The starting design was a 91-residue minibinder with three helices, directed against a helicase-associated domain-containing protein from Alphaproteobacteria. All structures and binding changes were predicted by computation, and none was confirmed by measurement.

Target sequence: MSYHARNQALNGPSNDYHLLPVTDRQMRYARAIAEQTALEIPVEAQRDRKSMSAWISAHKPEDPSPFANYPTGKQVAFAERISRSKRRPIPSECFRDKQLMSRWIDQNK

Starting binder sequence: SPIDEAVEEGIEIVREMDDILERMIENQRRAMESGAPESIIESMESAIELMLSSINSLIKFLLRFANEELKLRLEIGYNDLQSLKSKYMAR

Here is the predicted structure of the unmutated complex.
């Protein structure tokens, strides 16, 4: 009998992985967030994995990056494939601006 | 230049490892939802964390040798890694 078949037979809130107790990783990460933001973790968030994950997502720092406007690696890999196929170099400013890279891809694909 | 070619190959390796990492994270999610034993989930978590650390180290290593153009590609890879890490850690 597979794990999936057993879970289907017990389908309901008690079978949800997200209702299990908070993991050590979640608690460590939540504590780090709370210290960084000077907040306390609500008792309600500490109830189960789903509640803690929701609290973490709502309060984790925005992923700070000087590269927030940079293209994704997948976008770059696609552009590089076009560049090799069409023998057209990618302007270097495109690597710093996802909109410029998208435009270059559209114009050269 | 032989050094530039080696860094380019390293960038391809980083991209392949990113793909593997995404699959590892998704596989752990599926295992959790299927009710796999906690010891299995914890082993998968250790592997994910090791892969995250390995990719980060490889990027930092390659940055020491990269020319300006290749540095941009590596910085993009670093941003991708941080995005994956943030989603995983929030879960």
């Amino acid at each position: 009998m597979s794990y999936h078949a057993r879970n289907q037979a017990l389908n309901g809130p008690s079978n949800d992985y997200h209702l299990l107790p908070v993991t050590d990783r979640q608690m460590r990460y939540a504590r780090a967030i709370a210290e960084q933001t000077a907040l306390e973790i609500p008792v309600e968030a500490q109830r189960d994995r789903k509640s803690m994950s929701a609290w973490i997502s709502a309060h984790k720092p925005e992923d700070p990056s000087p590269f927030a406007n940079y293209p994704t690696g997948k976008q770059v890999a696609f552009a590089e494939r076009i560049s090799r196929s069409k023998r057209r170099p990618i302007p270097s400013e495109c690597f710093r601006d996802k909109q410029l890279m998208s435009r270059w891809i559209d114009q050269n694909k | 230049s032989p050094i530039d070619e080696a860094v380019e190959e390293g960038i391809e390796i980083v991209r392949e490892m990113d793909d593997i990492l995404e699959r590892m994270i998704e596989n752990q999610r599926r295992a959790m939802e299927s009710g796999a034993p906690e010891s299995i989930i914890e082993s998968m978590e250790s592997a994910i964390e090791l892969m995250l650390s390995s990719i980060n180290s490889l990027i930092k290593f390659l940055l020491r040798f990269a020319n300006e153009e290749l540095k941009l590609r590596l910085e993009i890879g670093y941003n991708d890694l941080q995005s994956l890490k943030s989603k995983y850690m929030a879960r």

Helix 3 formed most of the interface. It ran from a target patch around Phe67, Tyr70 and Phe95, past Gly73, to target Arg25 and Tyr29, where the binder ended. Helix 1 reached target Glu80, Lys74 and Tyr17, while helix 2 formed salt bridges with target Arg25 and Arg49. Each candidate was built on, and compared with, the best design at that point, called the working design.

## Candidate 1

Tyrosine 88 to glutamate and alanine 90 to arginine were combined late in helix 3. Tyr88 had rested against target Arg25 and Ala90 against target Lys60, with their backbones hydrogen-bonded to target Arg25 and Ser53, respectively. The variant was predicted to bind far less strongly and was set aside. No reliable pose emerged, and the effects of the mutations could not be separated.

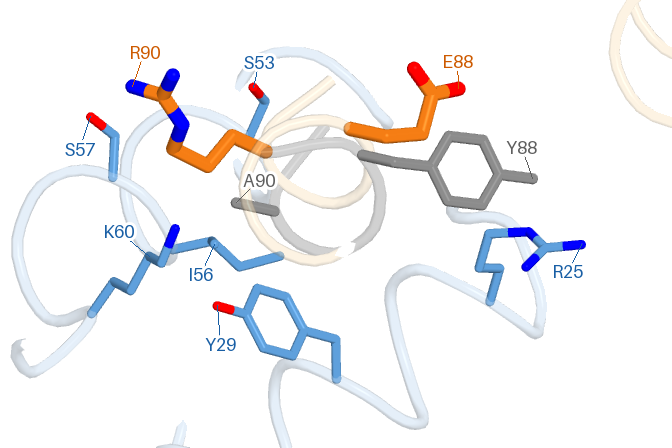
Tyrosine 88 to glutamate and alanine 90 to arginine, with old side chains in gray, new ones in orange, and target Arg25, Tyr29, Ser53 and Lys60 in blue. These views use one predicted model apiece and draw its polar contacts as dashes; the text counts only contacts that most of the models share.

## Candidate 2

Arginine 15 to glutamate reversed the charge of a helix 1 residue that had formed a salt bridge with target Glu80. The mutation was expected to lower affinity and was not kept. The binder could not be placed with confidence, but repulsion between the glutamates was a plausible cause.

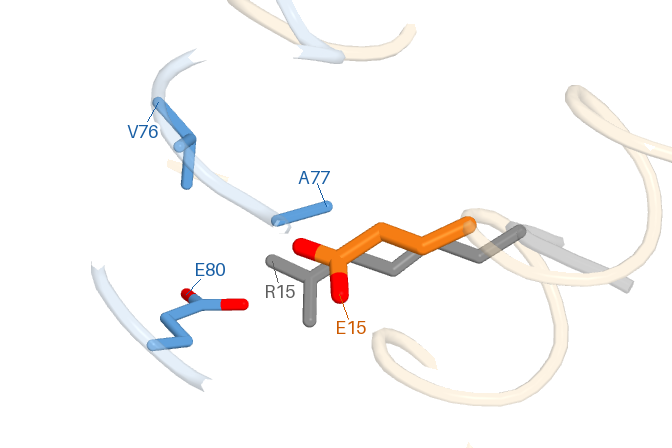
Arginine 15 to glutamate, beside target Val76, Ala77 and Glu80.

## Candidate 3

Aspartate 80 to threonine altered a helix 3 residue that had lain against target Thr72 and hydrogen-bonded to the backbone of target Gly73. According to the prediction, it made the binder worse at holding the target, and it was dropped. The pose was uncertain, so loss of that bond remained only a possible explanation.

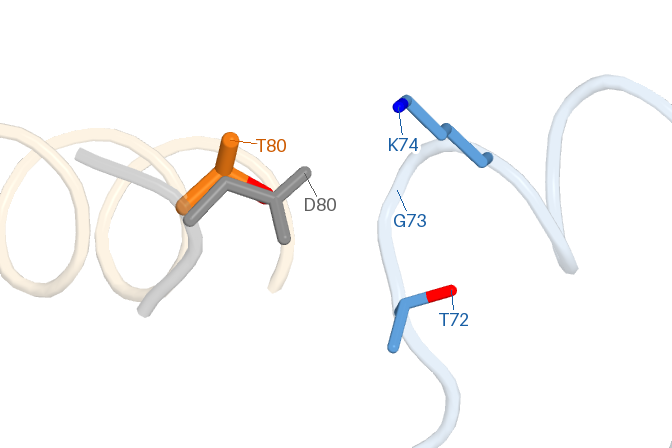
Aspartate 80 to threonine, with target Thr72, Gly73 and Lys74.

## Candidate 4

Leucine 72 to proline fell early in helix 3, where the leucine had touched target Tyr70, Phe95 and Arg96. The variant was predicted to bind far more strongly and became the working design. Pro72 retained the contacts with Phe95 and Arg96, while binder Glu75 now met Tyr70 and hydrogen-bonded to it. The backbone of binder Glu68 also bonded to target Arg96. Proline is often tolerated near the start of a helix, and its rigid ring may have settled this segment against the target.

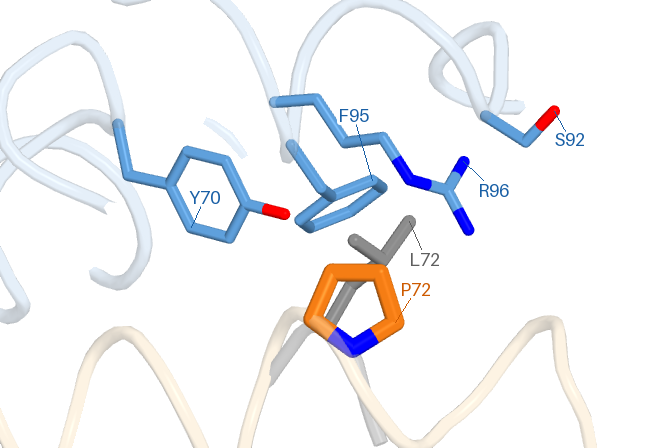
Leucine 72 to proline, with target Tyr70, Phe95 and Arg96.

## Candidate 5

Isoleucine 76 to leucine reshaped a helix 3 side chain nestled among target Tyr70, Pro71, Thr72, Val76 and Phe95. The mutation was expected to reduce affinity and was discarded. Leu76 reached only Tyr70, and binder Met89 lost a backbone hydrogen bond to target Arg25. Because the two side chains are equal in size, the site probably depended on where they branched.

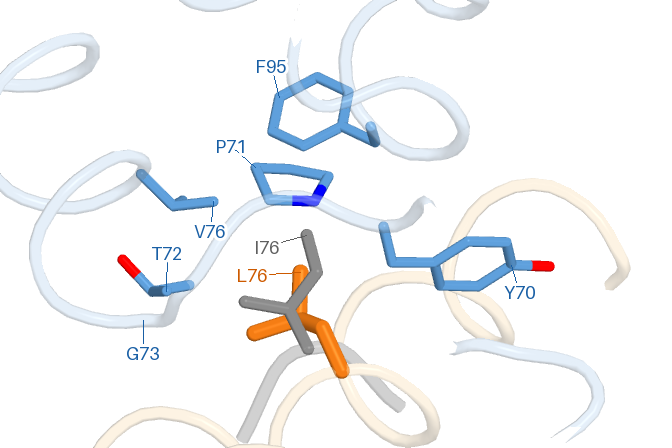
Isoleucine 76 to leucine, with target Tyr70, Pro71, Thr72, Val76 and Phe95.

## Candidate 6

Arginine 91 to methionine changed the binder's C-terminal residue, whose backbone had bonded to target Arg25 and Gln26 while its positive charge sat near Arg25. By the prediction, the mutation made the binder better at holding the target, and it joined Pro72 in the working design. The Met91 backbone bonded to target Thr23 and Arg25. Binder Gln28 and Tyr88 gained hydrogen bonds to that arginine, although other bonds were lost, including that of binder Ser86 to target Lys60. Relief of charge repulsion probably allowed the terminus to reseat.

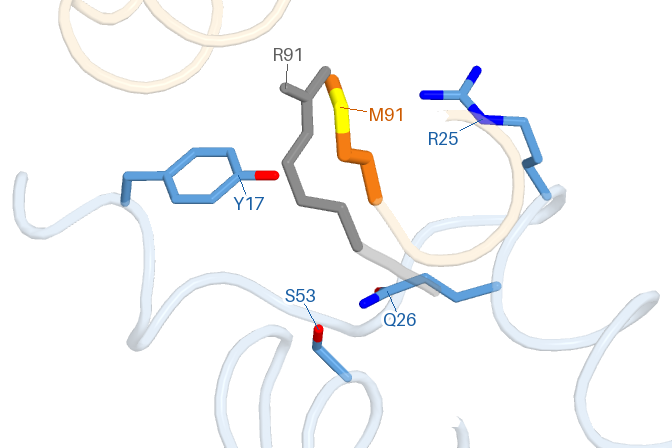
Arginine 91 to methionine, with target Tyr17, Arg25, Gln26 and Ser53.

## Candidate 7

Arginine 73 to tyrosine replaced a helix 3 residue that had leaned on target Phe95. The variant was predicted to bind about as strongly, and Arg73 stayed. Tyr73 contacted target Val76 and Phe95, but binder Ile76 lost touch with Phe95, which suggested that one contact had been traded for another.

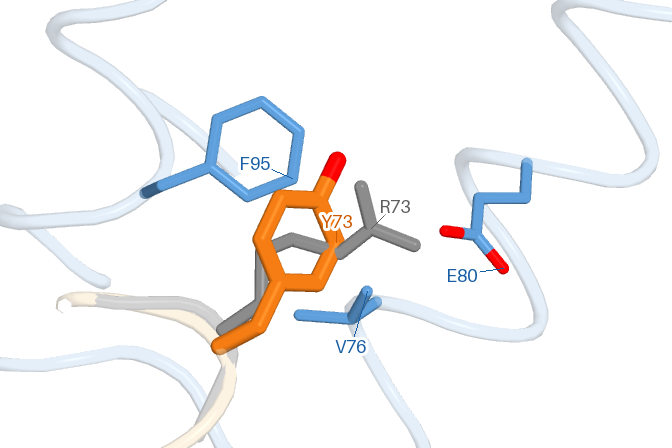
Arginine 73 to tyrosine, with target Val76, Glu80 and Phe95.

## Candidate 8

Asparagine 79 to valine was paired with aspartate 80 to asparagine. These helix 3 residues had hydrogen-bonded to the target backbone at Phe67 and Gly73, respectively. The pair was expected to lower affinity greatly and was rejected. Val79 lay against Phe67 without the bond, Asn80 made no lasting contact, and binder Ile76 parted from target Thr72. Both lost bonds may have mattered, but this candidate alone could not distinguish them.

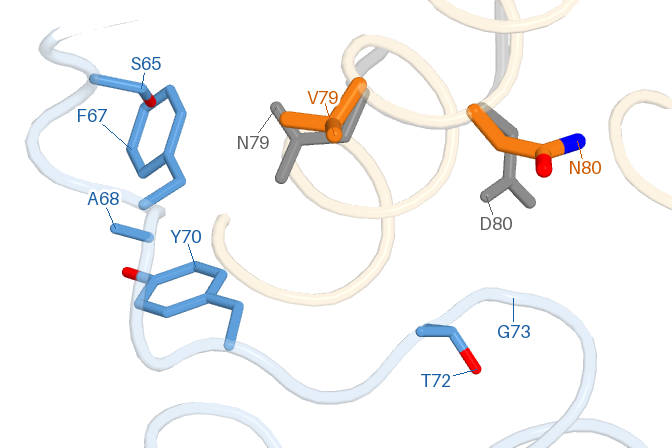
Asparagine 79 to valine and aspartate 80 to asparagine, with target Phe67, Tyr70, Thr72 and Gly73.

## Candidate 9

Aspartate 80 to asparagine was made alone, removing the charge from the side chain that had bonded to target Gly73. According to the prediction, it left the binder far worse at holding the target, and it was not retained. Asn80 again had no stable partner, and binder Ile76 again lost target Thr72. Gly73 lay at the start of a target helix, where exposed backbone NH groups probably favored a negative carboxylate over a neutral amide of similar shape.

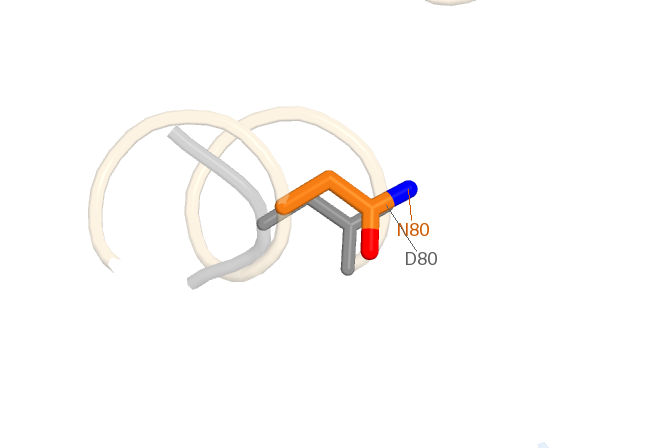
Aspartate 80 to asparagine, with the old binder overlaid on the new pose and no target residue near enough to draw.

## Candidate 10

Serine 34 to alanine affected a helix 1 position without persistent target contact. The variant was computed to bind about as strongly, and the working design was unchanged. Ala34 likewise did not engage the target, so the hydroxyl had probably contributed little.

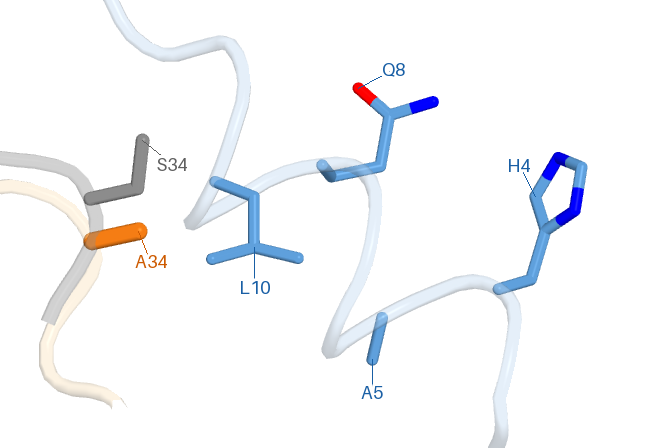
Serine 34 to alanine, with target His4, Ala5, Gln8 and Leu10.

## Candidate 11

Alanine 36 to aspartate added a charge to the loop after helix 1, where the alanine had no regular target partner. The mutation was expected to lower affinity sharply and was dropped. Asp36 found no partner either, yet the distant salt bridges from binder Arg15 and Glu22 to target Glu80 and Lys74 disappeared. Local contacts did not explain this, although an altered loop might have displaced helix 1.

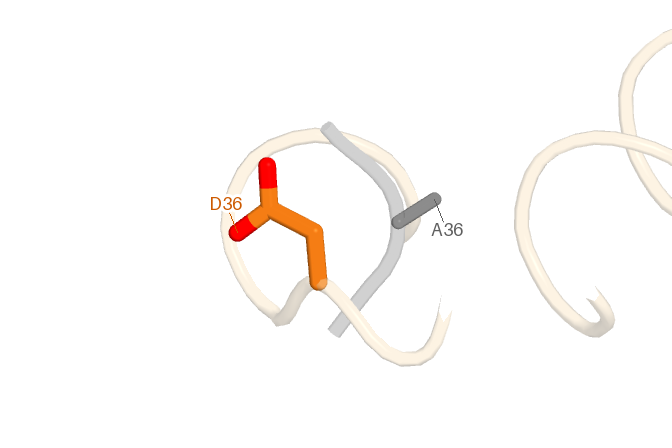
Alanine 36 to aspartate, with the old binder superimposed on the new pose and no target residue within drawing range.

## Candidate 12

Methionine 32 to arginine changed a helix 1 residue that had rested on target Tyr17. In the prediction, it made the binder worse at holding the target, and it was set aside. Arg32 still touched Tyr17 but brought positive charge close to target Arg25 and Arg49, which probably repelled it.

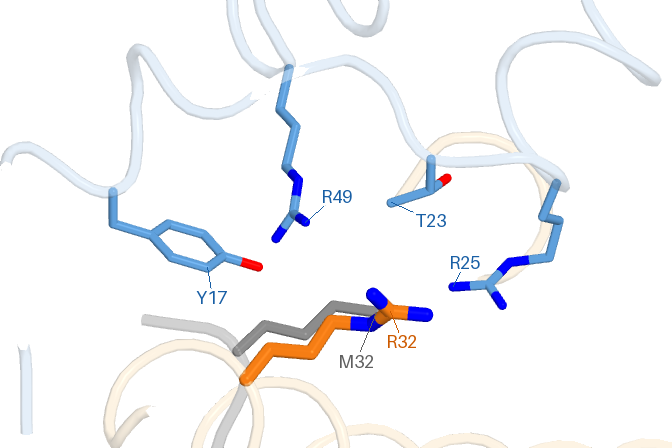
Methionine 32 to arginine, with target Tyr17, Arg25 and Arg49.

## Candidate 13

Aspartate 80 to leucine put a hydrophobic side chain in place of the hydrogen-bond partner of target Gly73. The variant was predicted to bind much less strongly and was discarded. Leu80 made no sustained contact, binder Ile76 lost target Thr72, and binder Glu22 lost its salt bridge to target Lys74. Like threonine and asparagine, leucine lacked the carboxylate that this site appeared to need.

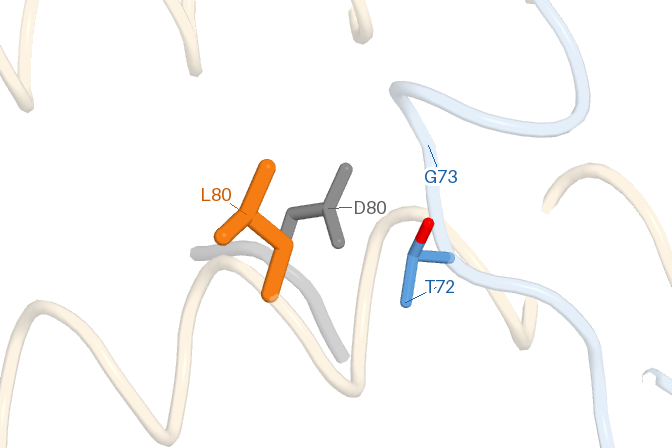
Aspartate 80 to leucine, with target Thr72 and Gly73.

## Candidate 14

Tyrosine 88 to arginine replaced a helix 3 residue that had lain against target Arg25 and bonded to it through both backbone and side chain. The mutation was expected to cause a large fall in affinity and was rejected. Arg88 only grazed Arg25 and the binder shifted, gaining salt bridges from helix 2 but losing hydrogen bonds to target Thr23 and Arg25. Charge repulsion may have contributed, as may loss of the aromatic ring, which Candidate 1 also lacked.

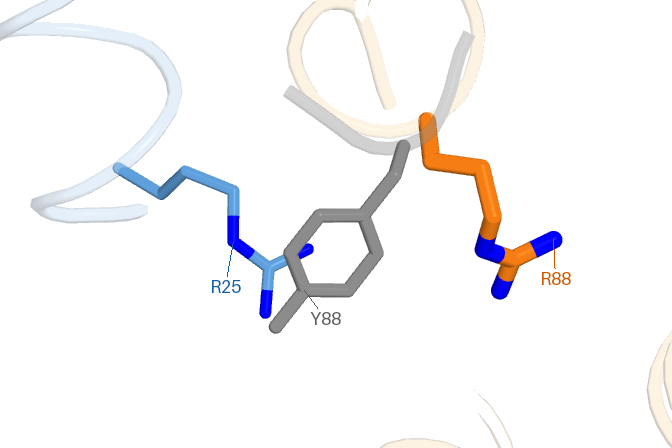
Tyrosine 88 to arginine, with target Arg25.

## Candidate 15

Methionine 32 to tryptophan in helix 1 was combined with glutamate 75 to isoleucine in helix 3. Met32 had touched target Tyr17, while Glu75 had contacted target Phe67 and Tyr70 and hydrogen-bonded to the latter. According to the prediction, the pair made the binder better at holding the target, and both entered the working design. Trp32 reached target Leu20 and Arg49 as well as Tyr17, Ile75 kept both aromatic neighbors without the bond, and binder Ala90 gained contact with target Tyr29. Broader nonpolar packing was the likely benefit, though neither mutation could be credited alone.

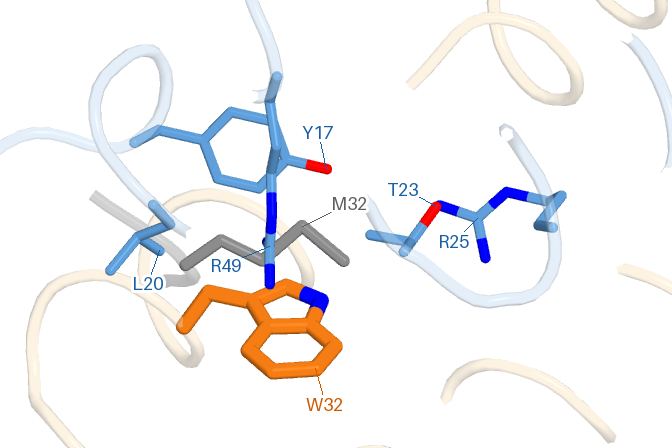
Methionine 32 to tryptophan, with target Tyr17, Leu20, Arg25 and Arg49.

## Candidate 16

Asparagine 79 to valine and serine 86 to tryptophan were made together in helix 3. Asn79 had bonded to the backbone of target Phe67, and Ser86 had only brushed target Tyr29 and Lys60. The variant was predicted to bind far less strongly and was not kept. Val79 scarcely reached Phe67. Trp86 settled against target Tyr29, Ser57 and Lys60, while binder Ala90 lost target Tyr29 and Ile56. The missing bond, crowding by the large ring, or both could have been responsible.

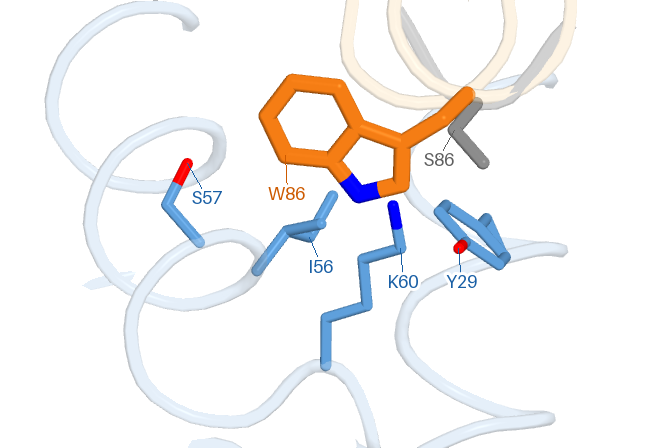
Serine 86 to tryptophan, with target Tyr29, Ile56, Ser57 and Lys60.

## Candidate 17

Asparagine 79 to tyrosine enlarged the residue that had hydrogen-bonded to the target backbone at Phe67. The mutation was expected to lower affinity, and Asn79 stayed. Tyr79 lay against target Ser65 and Phe67 and bonded to Ser65, while binder Glu33 lost contact with target Asn15. The new contacts apparently did not make up for the backbone bond, which valine had also failed to form.

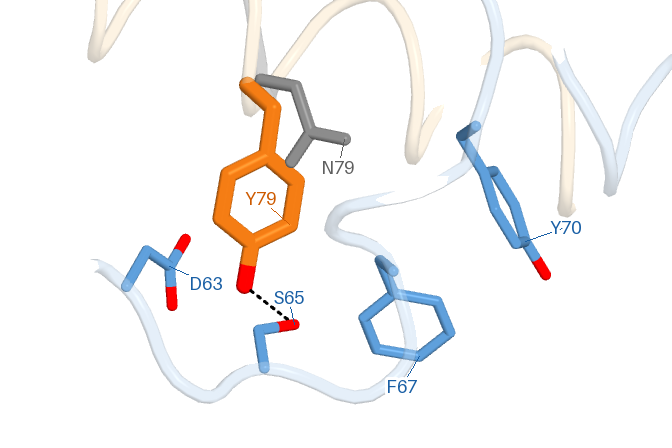
Asparagine 79 to tyrosine, with target Asp63, Ser65, Phe67 and Tyr70.

## Candidate 18

Glutamate 33 to lysine reversed a charge in helix 1. Glu33 had lain along target Asn15, Asp16 and Tyr17, near the like charge of Asp16, and had bonded to the Tyr17 backbone. By the prediction, the mutation made the binder worse at holding the target, and it was dropped. Lys33 only skimmed target Ser14, Asn15 and Tyr17. The lost bond and packing probably outweighed any attraction to Asp16.

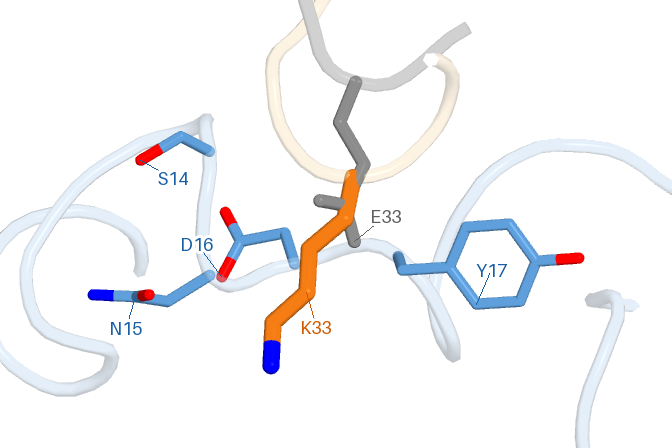
Glutamate 33 to lysine, with target Ser14, Asn15, Asp16 and Tyr17.

## Final design and target preferences

The best design was Candidate 15, which carried methionine 32 to tryptophan, leucine 72 to proline, glutamate 75 to isoleucine and arginine 91 to methionine. It was predicted to bind far more strongly than the starting design, and its interface was modelled with confidence.

Final binder sequence: SPIDEAVEEGIEIVREMDDILERMIENQRRAWESGAPESIIESMESAIELMLSSINSLIKFLLRFANEELKPRLIIGYNDLQSLKSKYMAM

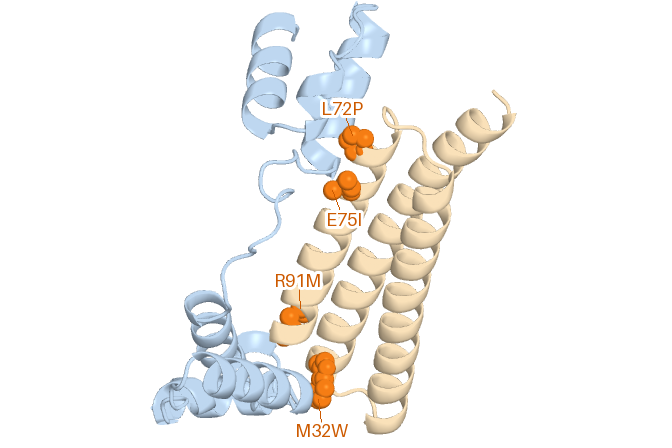
The whole final complex, with the target in pale blue, the binder in pale orange, and side chains that differ from the start as orange spheres.

The predictions favored a helix 3 that combined closely fitting nonpolar side chains with hydrogen bonds to the target backbone. Binder Pro72, Ile75 and Ile76 together covered target Phe67, Tyr70 and Phe95, and even leucine was a poorer fit at position 76. Beside them, binder Asn79 and Asp80 bonded to the target backbone at Phe67 and Gly73. Every replacement tried for Asp80 was disfavored, which pointed to a need for its negative charge.

Around target Tyr17, Arg25 and Arg49, the predictions favored an aromatic Tyr88 and an uncharged Met91 in the binder, along with Trp32, which was assessed only together with Ile75. They also favored keeping binder Glu33 against the backbone of target Tyr17, and binder Arg15 opposite target Glu80. They argued against arginine at binder positions 32, 88 and 91, charge reversal at 15 and 33, aspartate at loop position 36, and giving up a hydrogen bond to the target backbone in exchange for a bulkier side chain.